Engineer: An arginine on a strand of the target, a DUF7768 domain-containing protein, sits where our nanobody's CDR2 and CDR3 meet. Numbering is sequential along each chain, not by an antibody scheme.

The target: MKLIYVASPYAGDIEQNTAFARKACRHVMNEGHAFFAPHLLYPQLLDDSNPQERQAGLDMGLAMLPRCDELWCYGDRISHGMHLEIEEAARIGIPVRRVMEQENGFVIGRAKGTEPAEAPQQAMRMA

The starting nanobody: EVQLVESGGGVVQPGRSLRLSCAASGFTISDYYMHWVRQAPGKGLEWIGNILTDGIKFYNPSLKSLVTISRDDSTNTLYLQMNSLRAEDTAIYYCARNLDEDDFELVPTLDELYWGKGTLVTVSS

Here is the predicted structure of the unmutated complex.
């Protein structure tokens, strides 16, 4: 069981985006994982009309990212907030996966094809 | 046969700019997520950024102000533009491809990439 940081759109149509975020979190659970979804949590606790509290919610959500095993990015568009989350995950070395919605539900990216190329020897060292 | 060949490395003075190229053959570069990764002497691999099939780019926030990734589909070539180079930018620079065109891994596990040969950049006065 892994802990998955769930990224999906929030700003804009908040009601629709919240419903989508719940669907994304359910998909993570069905894949056998725990989730963290800051855009479902912090807006319930903070005053989004207060810019300082809104920023604090964003900062606190990102502070949890190092505790997650992977970031799963849901939706057909990458919002500005998601862009920041993806780049922060990259900076700290957390895998990021894009999850695509299809008619029968979500599809996680498939690692298929030729054998993996060997990583450079320096990459394998404990330095 | 799939090949990735980096070029444009060499010795460059601090403060200068450098553009690296990655010539791809055996596949169409716009069908895959493409990455730049570097390894400084005695350090681990550091992901620089990528360009997705739809042209969306992500960068390591520590490097975002210094680098630009682009792709020329007509020459099947990936580029890394580096500006205001510093001594700490001395490294072997690799281009890399996700293993499959259906691979949606935006920031990959580094041993799950198809790697180029690398090109050495030395920033020295």

Analyst: That is target Arg98, beside a helix carrying His83, Ile86, Glu87 and Ala90. All structures and binding effects here are a model's predictions, presumably reasonable but not measured.

Engineer: Would you expect F58W, in the binder's CDR2, to help it engage?

Analyst: No, it should hinder engagement. Phe58 rests against target Ile78, His83, Ile86 and Glu87. With tryptophan, no reliable pose emerges, perhaps because the double ring is too large.

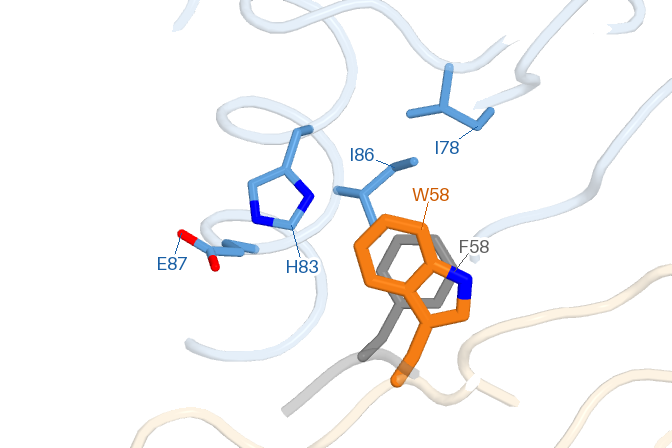
F58W, with the old side chain gray, the new one orange, and target Ile78, His83, Ile86 and Glu87 blue. In every panel, a dashed line is a polar contact in that particular model; some don't hold up in repeat predictions, and the text doesn't count them.

Engineer: How does L106W, in CDR3, alter recognition?

Analyst: Predicted recognition worsens. Leu106 nestles among target Cys73, Ile86, Val96 and Arg98, with a backbone hydrogen bond to Val96. This candidate cannot be placed confidently, suggesting tryptophan overfills that space.

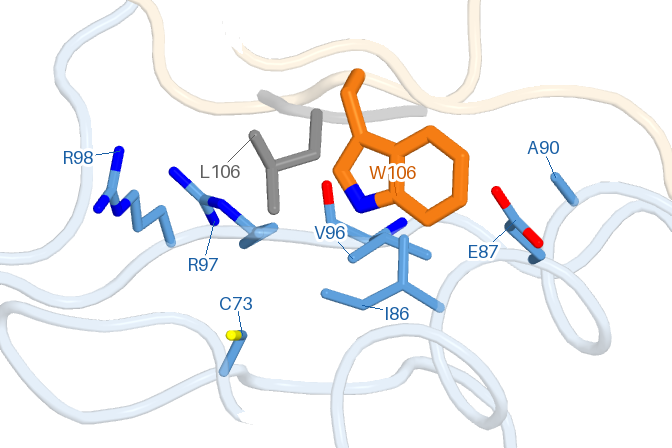
L106W laid onto the earlier pose, with target Cys73, Ile86, Val96 and Arg98.

Engineer: What does F58Q do to affinity?

Analyst: It reduces predicted affinity, leaving the pose uncertain. Flexible, polar glutamine probably cannot replace phenylalanine's flat hydrophobic face against target Ile78 and Ile86.

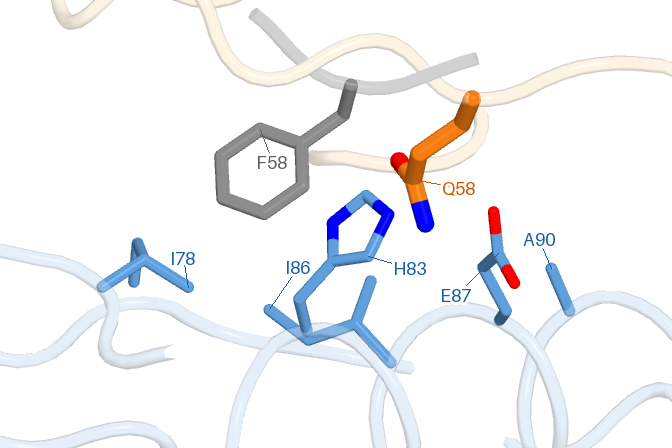
F58Q with target Ile78, His83, Ile86 and Glu87.

Engineer: Should L106I be avoided?

Analyst: No, it boosts predicted binding and is carried forward. Isoleucine keeps the backbone bond and the packing against target Ile86, Val96 and Arg98, but loses Cys73. The contacts don't explain the gain; possibly a beta-branched residue favors the extended backbone that pairs with a strand.

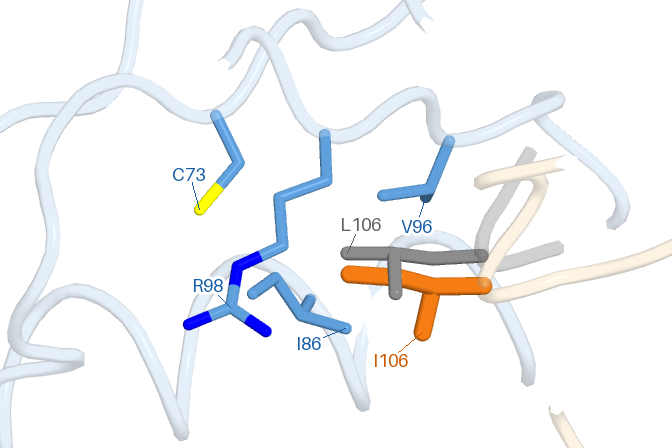
L106I with target Cys73, Ile86, Val96 and Arg98.

Engineer: What's the verdict on F104Y, in CDR3?

Analyst: Neutral: predicted binding roughly matches the best design so far, so Phe104 stays. Both rings lie against target Arg98, Met100 and Gly109, and the backbone bond to Arg98 persists. The hydroxyl apparently adds little.

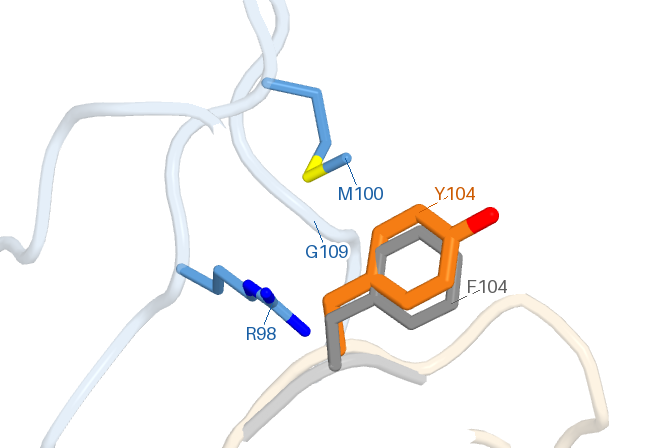
F104Y in the new pose, with target Arg98, Met100 and Gly109.

Engineer: Would you expect V107K, further along CDR3, to help?

Analyst: No, it should hinder engagement severely. Val107 sits against target Ala90 and Val96, whereas lysine yields no dependable pose. A long, charged side chain probably suits that nonpolar patch poorly.

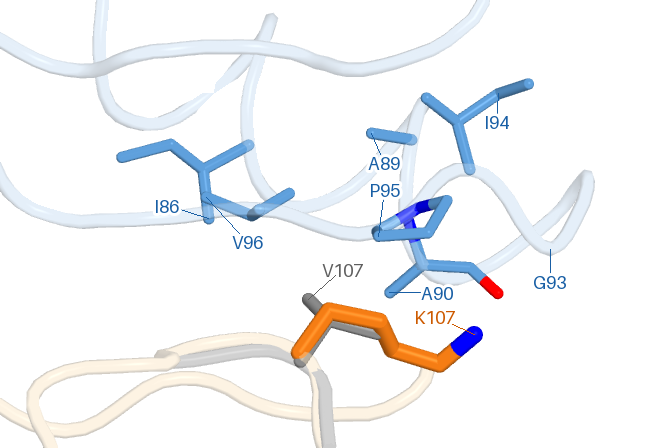
V107K laid onto the earlier pose, with target Ala90, Pro95 and Val96.

Engineer: How does F58H alter recognition?

Analyst: Predicted recognition worsens sharply, with no trustworthy placement. Histidine offers target Ile78 and Ile86 a smaller, more polar ring. Taken with tryptophan and glutamine, this suggests that both size and hydrophobicity matter.

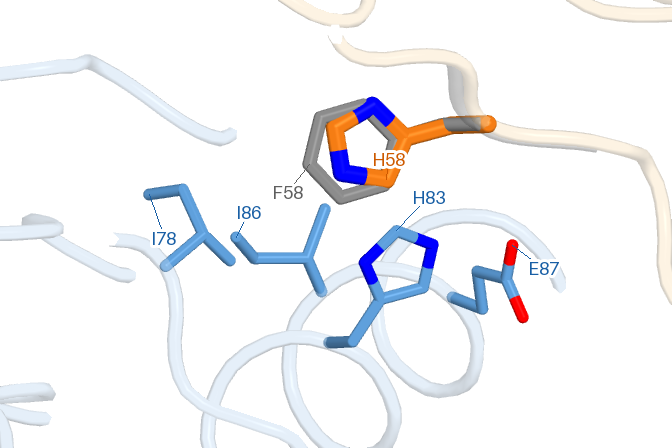
F58H laid onto the earlier pose, with target Ile78, His83, Ile86 and Glu87.

Engineer: What does F104V do to affinity?

Analyst: It leaves predicted affinity about the same and isn't kept. Valine retains the backbone bond to target Arg98 and touches Arg98 and Gly109, but not Met100. The pose shifts, and binder Asp102 loses its backbone bond to target Arg110. The ring seems dispensable.

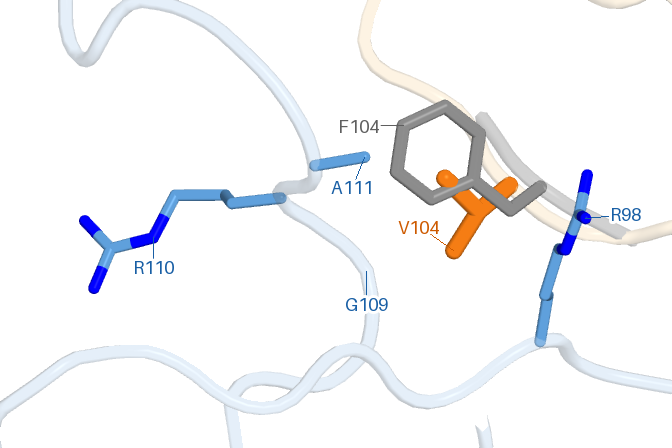
F104V in the new pose, with target Arg98, Gly109 and Arg110.

Engineer: Should F104L be avoided?

Analyst: Not necessarily; it's predicted to be neutral, though Phe104 stays. Leucine keeps phenylalanine's contacts, while binder Asp102 again loses its bond to target Arg110. Every residue tried here preserves the backbone bond to target Arg98, which may matter more than the side chain.

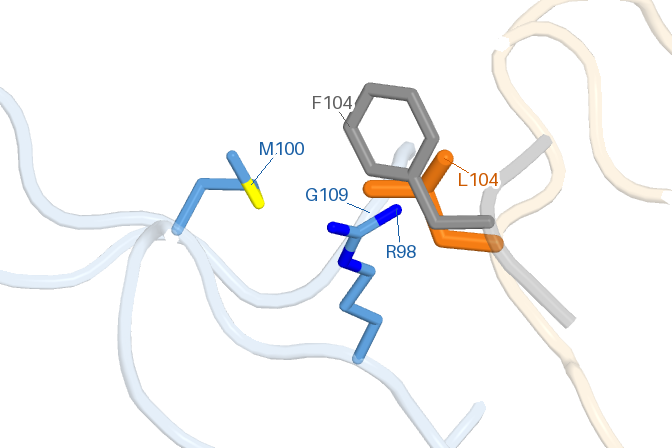
F104L with target Arg98, Met100 and Gly109.

Engineer: What's the verdict on E112D, late in CDR3?

Analyst: Predicted binding is essentially unchanged, so Glu112 remains. Its salt bridge to target Arg110 disappears with the shorter aspartate, which only grazes Arg110 and Pro116. Binder Asp102's backbone bond goes too, so neither link appears essential.

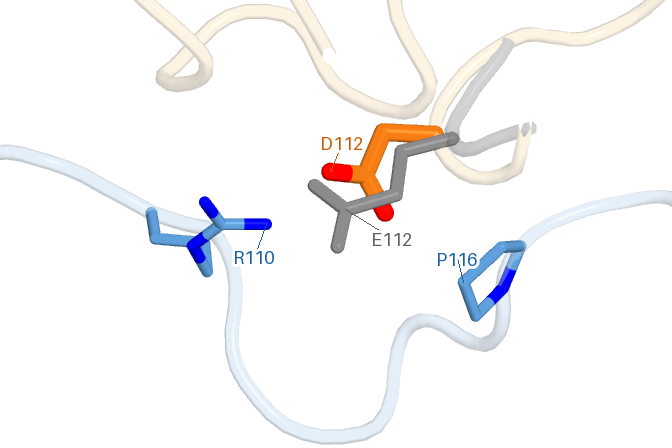
E112D in the new pose, with target Arg110 and Pro116.

Engineer: Would you expect D54Y, in CDR2, to help?

Analyst: No, it should hinder engagement greatly. Asp54 forms a salt bridge with target Arg98, and the tyrosine candidate has no convincing pose. Lost charge, added bulk or both could be responsible.

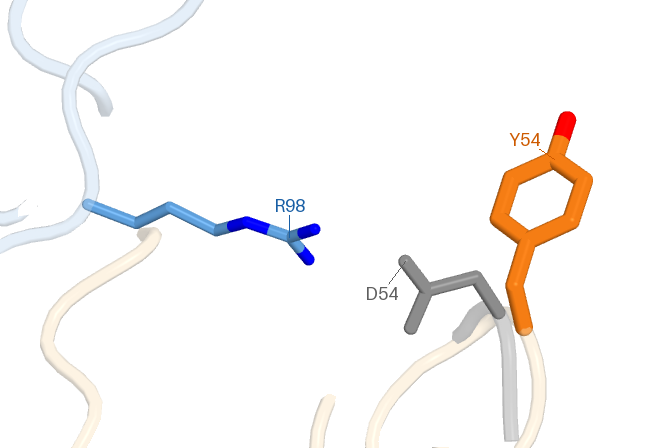
D54Y laid onto the earlier pose, with target Arg98.

Engineer: How does Y33D, in CDR1, alter recognition?

Analyst: Predicted recognition worsens. Tyr33 only brushes target Arg98, yet aspartate leaves the pose uncertain despite its complementary charge. So light a contact doesn't explain that; tyrosine might support the neighboring binder loops.

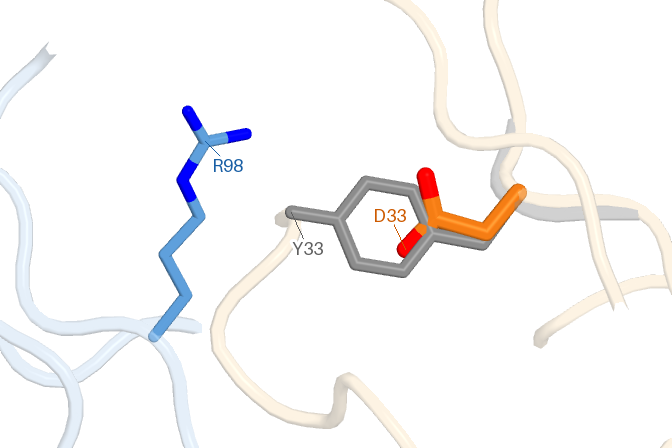
Y33D laid onto the earlier pose, with target Arg98.

Engineer: What does I56D, in CDR2, do to affinity?

Analyst: It reduces expected affinity. Ile56 lightly touches target Ile78, His83 and Arg98, and aspartate gives no reliable placement. A charge may be costly at the rim of this hydrophobic patch.

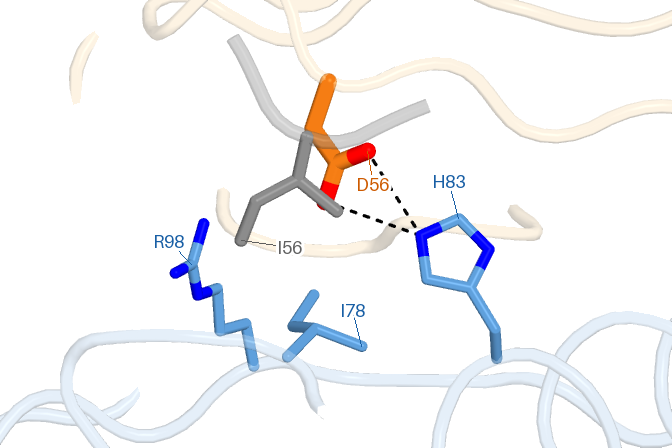
I56D with target Ile78, His83 and Arg98.

Engineer: Should D103S, in CDR3, be avoided?

Analyst: No, it boosts predicted binding greatly and joins L106I in the best design so far. Asp103 presses against target Arg110, which serine scarcely reaches. Elsewhere, binder Leu99 gains packing against target Pro116, and binder Glu112 a salt bridge to target Arg97. A small, neutral residue may let the acidic loop settle better.

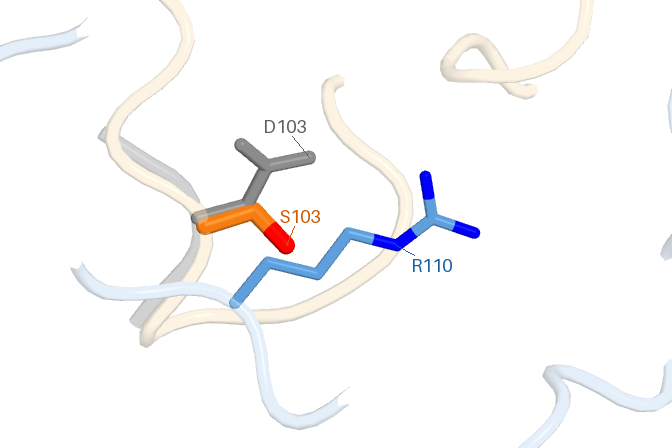
D103S in the new pose, with target Arg110.

Engineer: What's the verdict on E105V, in the same loop?

Analyst: Favorable: predicted binding improves, and it is carried forward. Valine gives up glutamate's salt bridge to target Arg97, keeps contact with Arg110 and adds Gly109. Binder Asp100 and Ser103 gain hydrogen bonds to the backbones of target Lys112 and Arg110, respectively.

Meanwhile, target Arg98 loses its salt bridge with binder Asp54 and its packing with Phe104, and target Arg110 loses its bridge with binder Glu112. Valine's strand preference and the new bonds plausibly outweigh those losses.

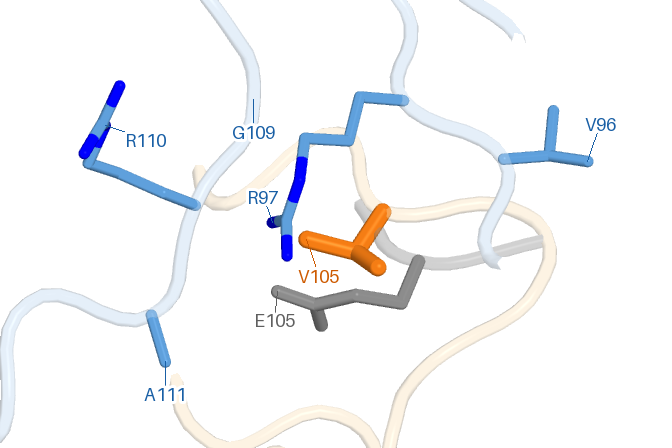
E105V with target Arg97, Gly109 and Arg110.

Engineer: Would you expect V107F to help?

Analyst: No, it should hinder engagement badly. Val107 now touches target Ala90, Pro95 and Val96. Phenylalanine loses Pro95, and binder residues 106 and 107 both lose their backbone bonds to Val96. Binder Ser103's bond to target Arg110 and Val105's contact with target Gly109 also vanish, although binder Tyr33 and Phe104 gain contacts with target Arg98. The ring probably pries the loop off the strand.

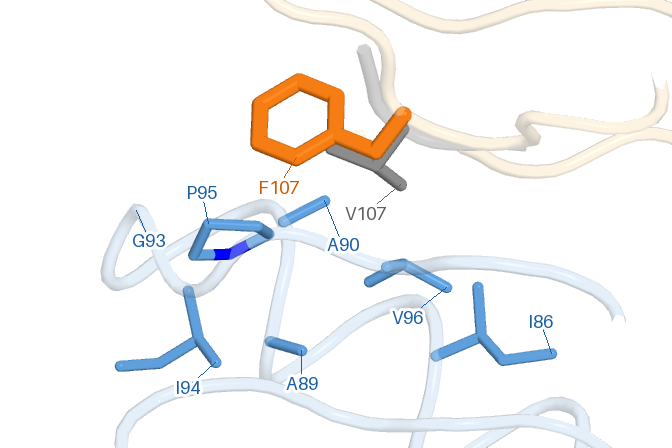
V107F with target Ala90, Pro95 and Val96.

Engineer: Which design is best overall?

Analyst: D103S/E105V/L106I, which has a confidently modelled interface and is predicted to bind far better than the start.

Its sequence: EVQLVESGGGVVQPGRSLRLSCAASGFTISDYYMHWVRQAPGKGLEWIGNILTDGIKFYNPSLKSLVTISRDDSTNTLYLQMNSLRAEDTAIYYCARNLDEDSFVIVPTLDELYWGKGTLVTVSS

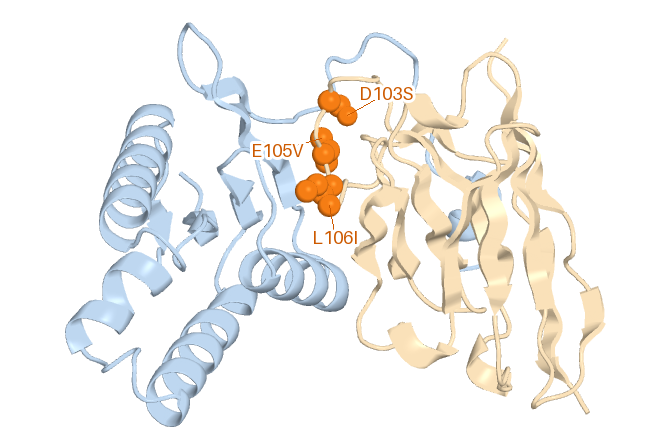
The final complex, target pale blue and binder pale orange, with the D103S/E105V/L106I side chains as orange spheres.

Engineer: What does this target want from a binder?

Analyst: The predictions favor a CDR3 that pairs backbone to backbone with it: binder Ser103 with target Arg110, Phe104 with Arg98, and Ile106 and Val107 with Val96. They prefer small, neutral serine at binder position 103 and compact, beta-branched hydrophobic residues at 105 through 107, while 104 accepts aromatic or aliphatic side chains and 112 either acid. Against the target helix, they favor phenylalanine at binder position 58 over larger or more polar replacements.

On the binder, they disfavor bulky rings at 54, 106 and 107, lysine at 107, and aspartate at 33 or 56. Despite the target's arginines, close fit and backbone pairing appear to count for more than added negative charge.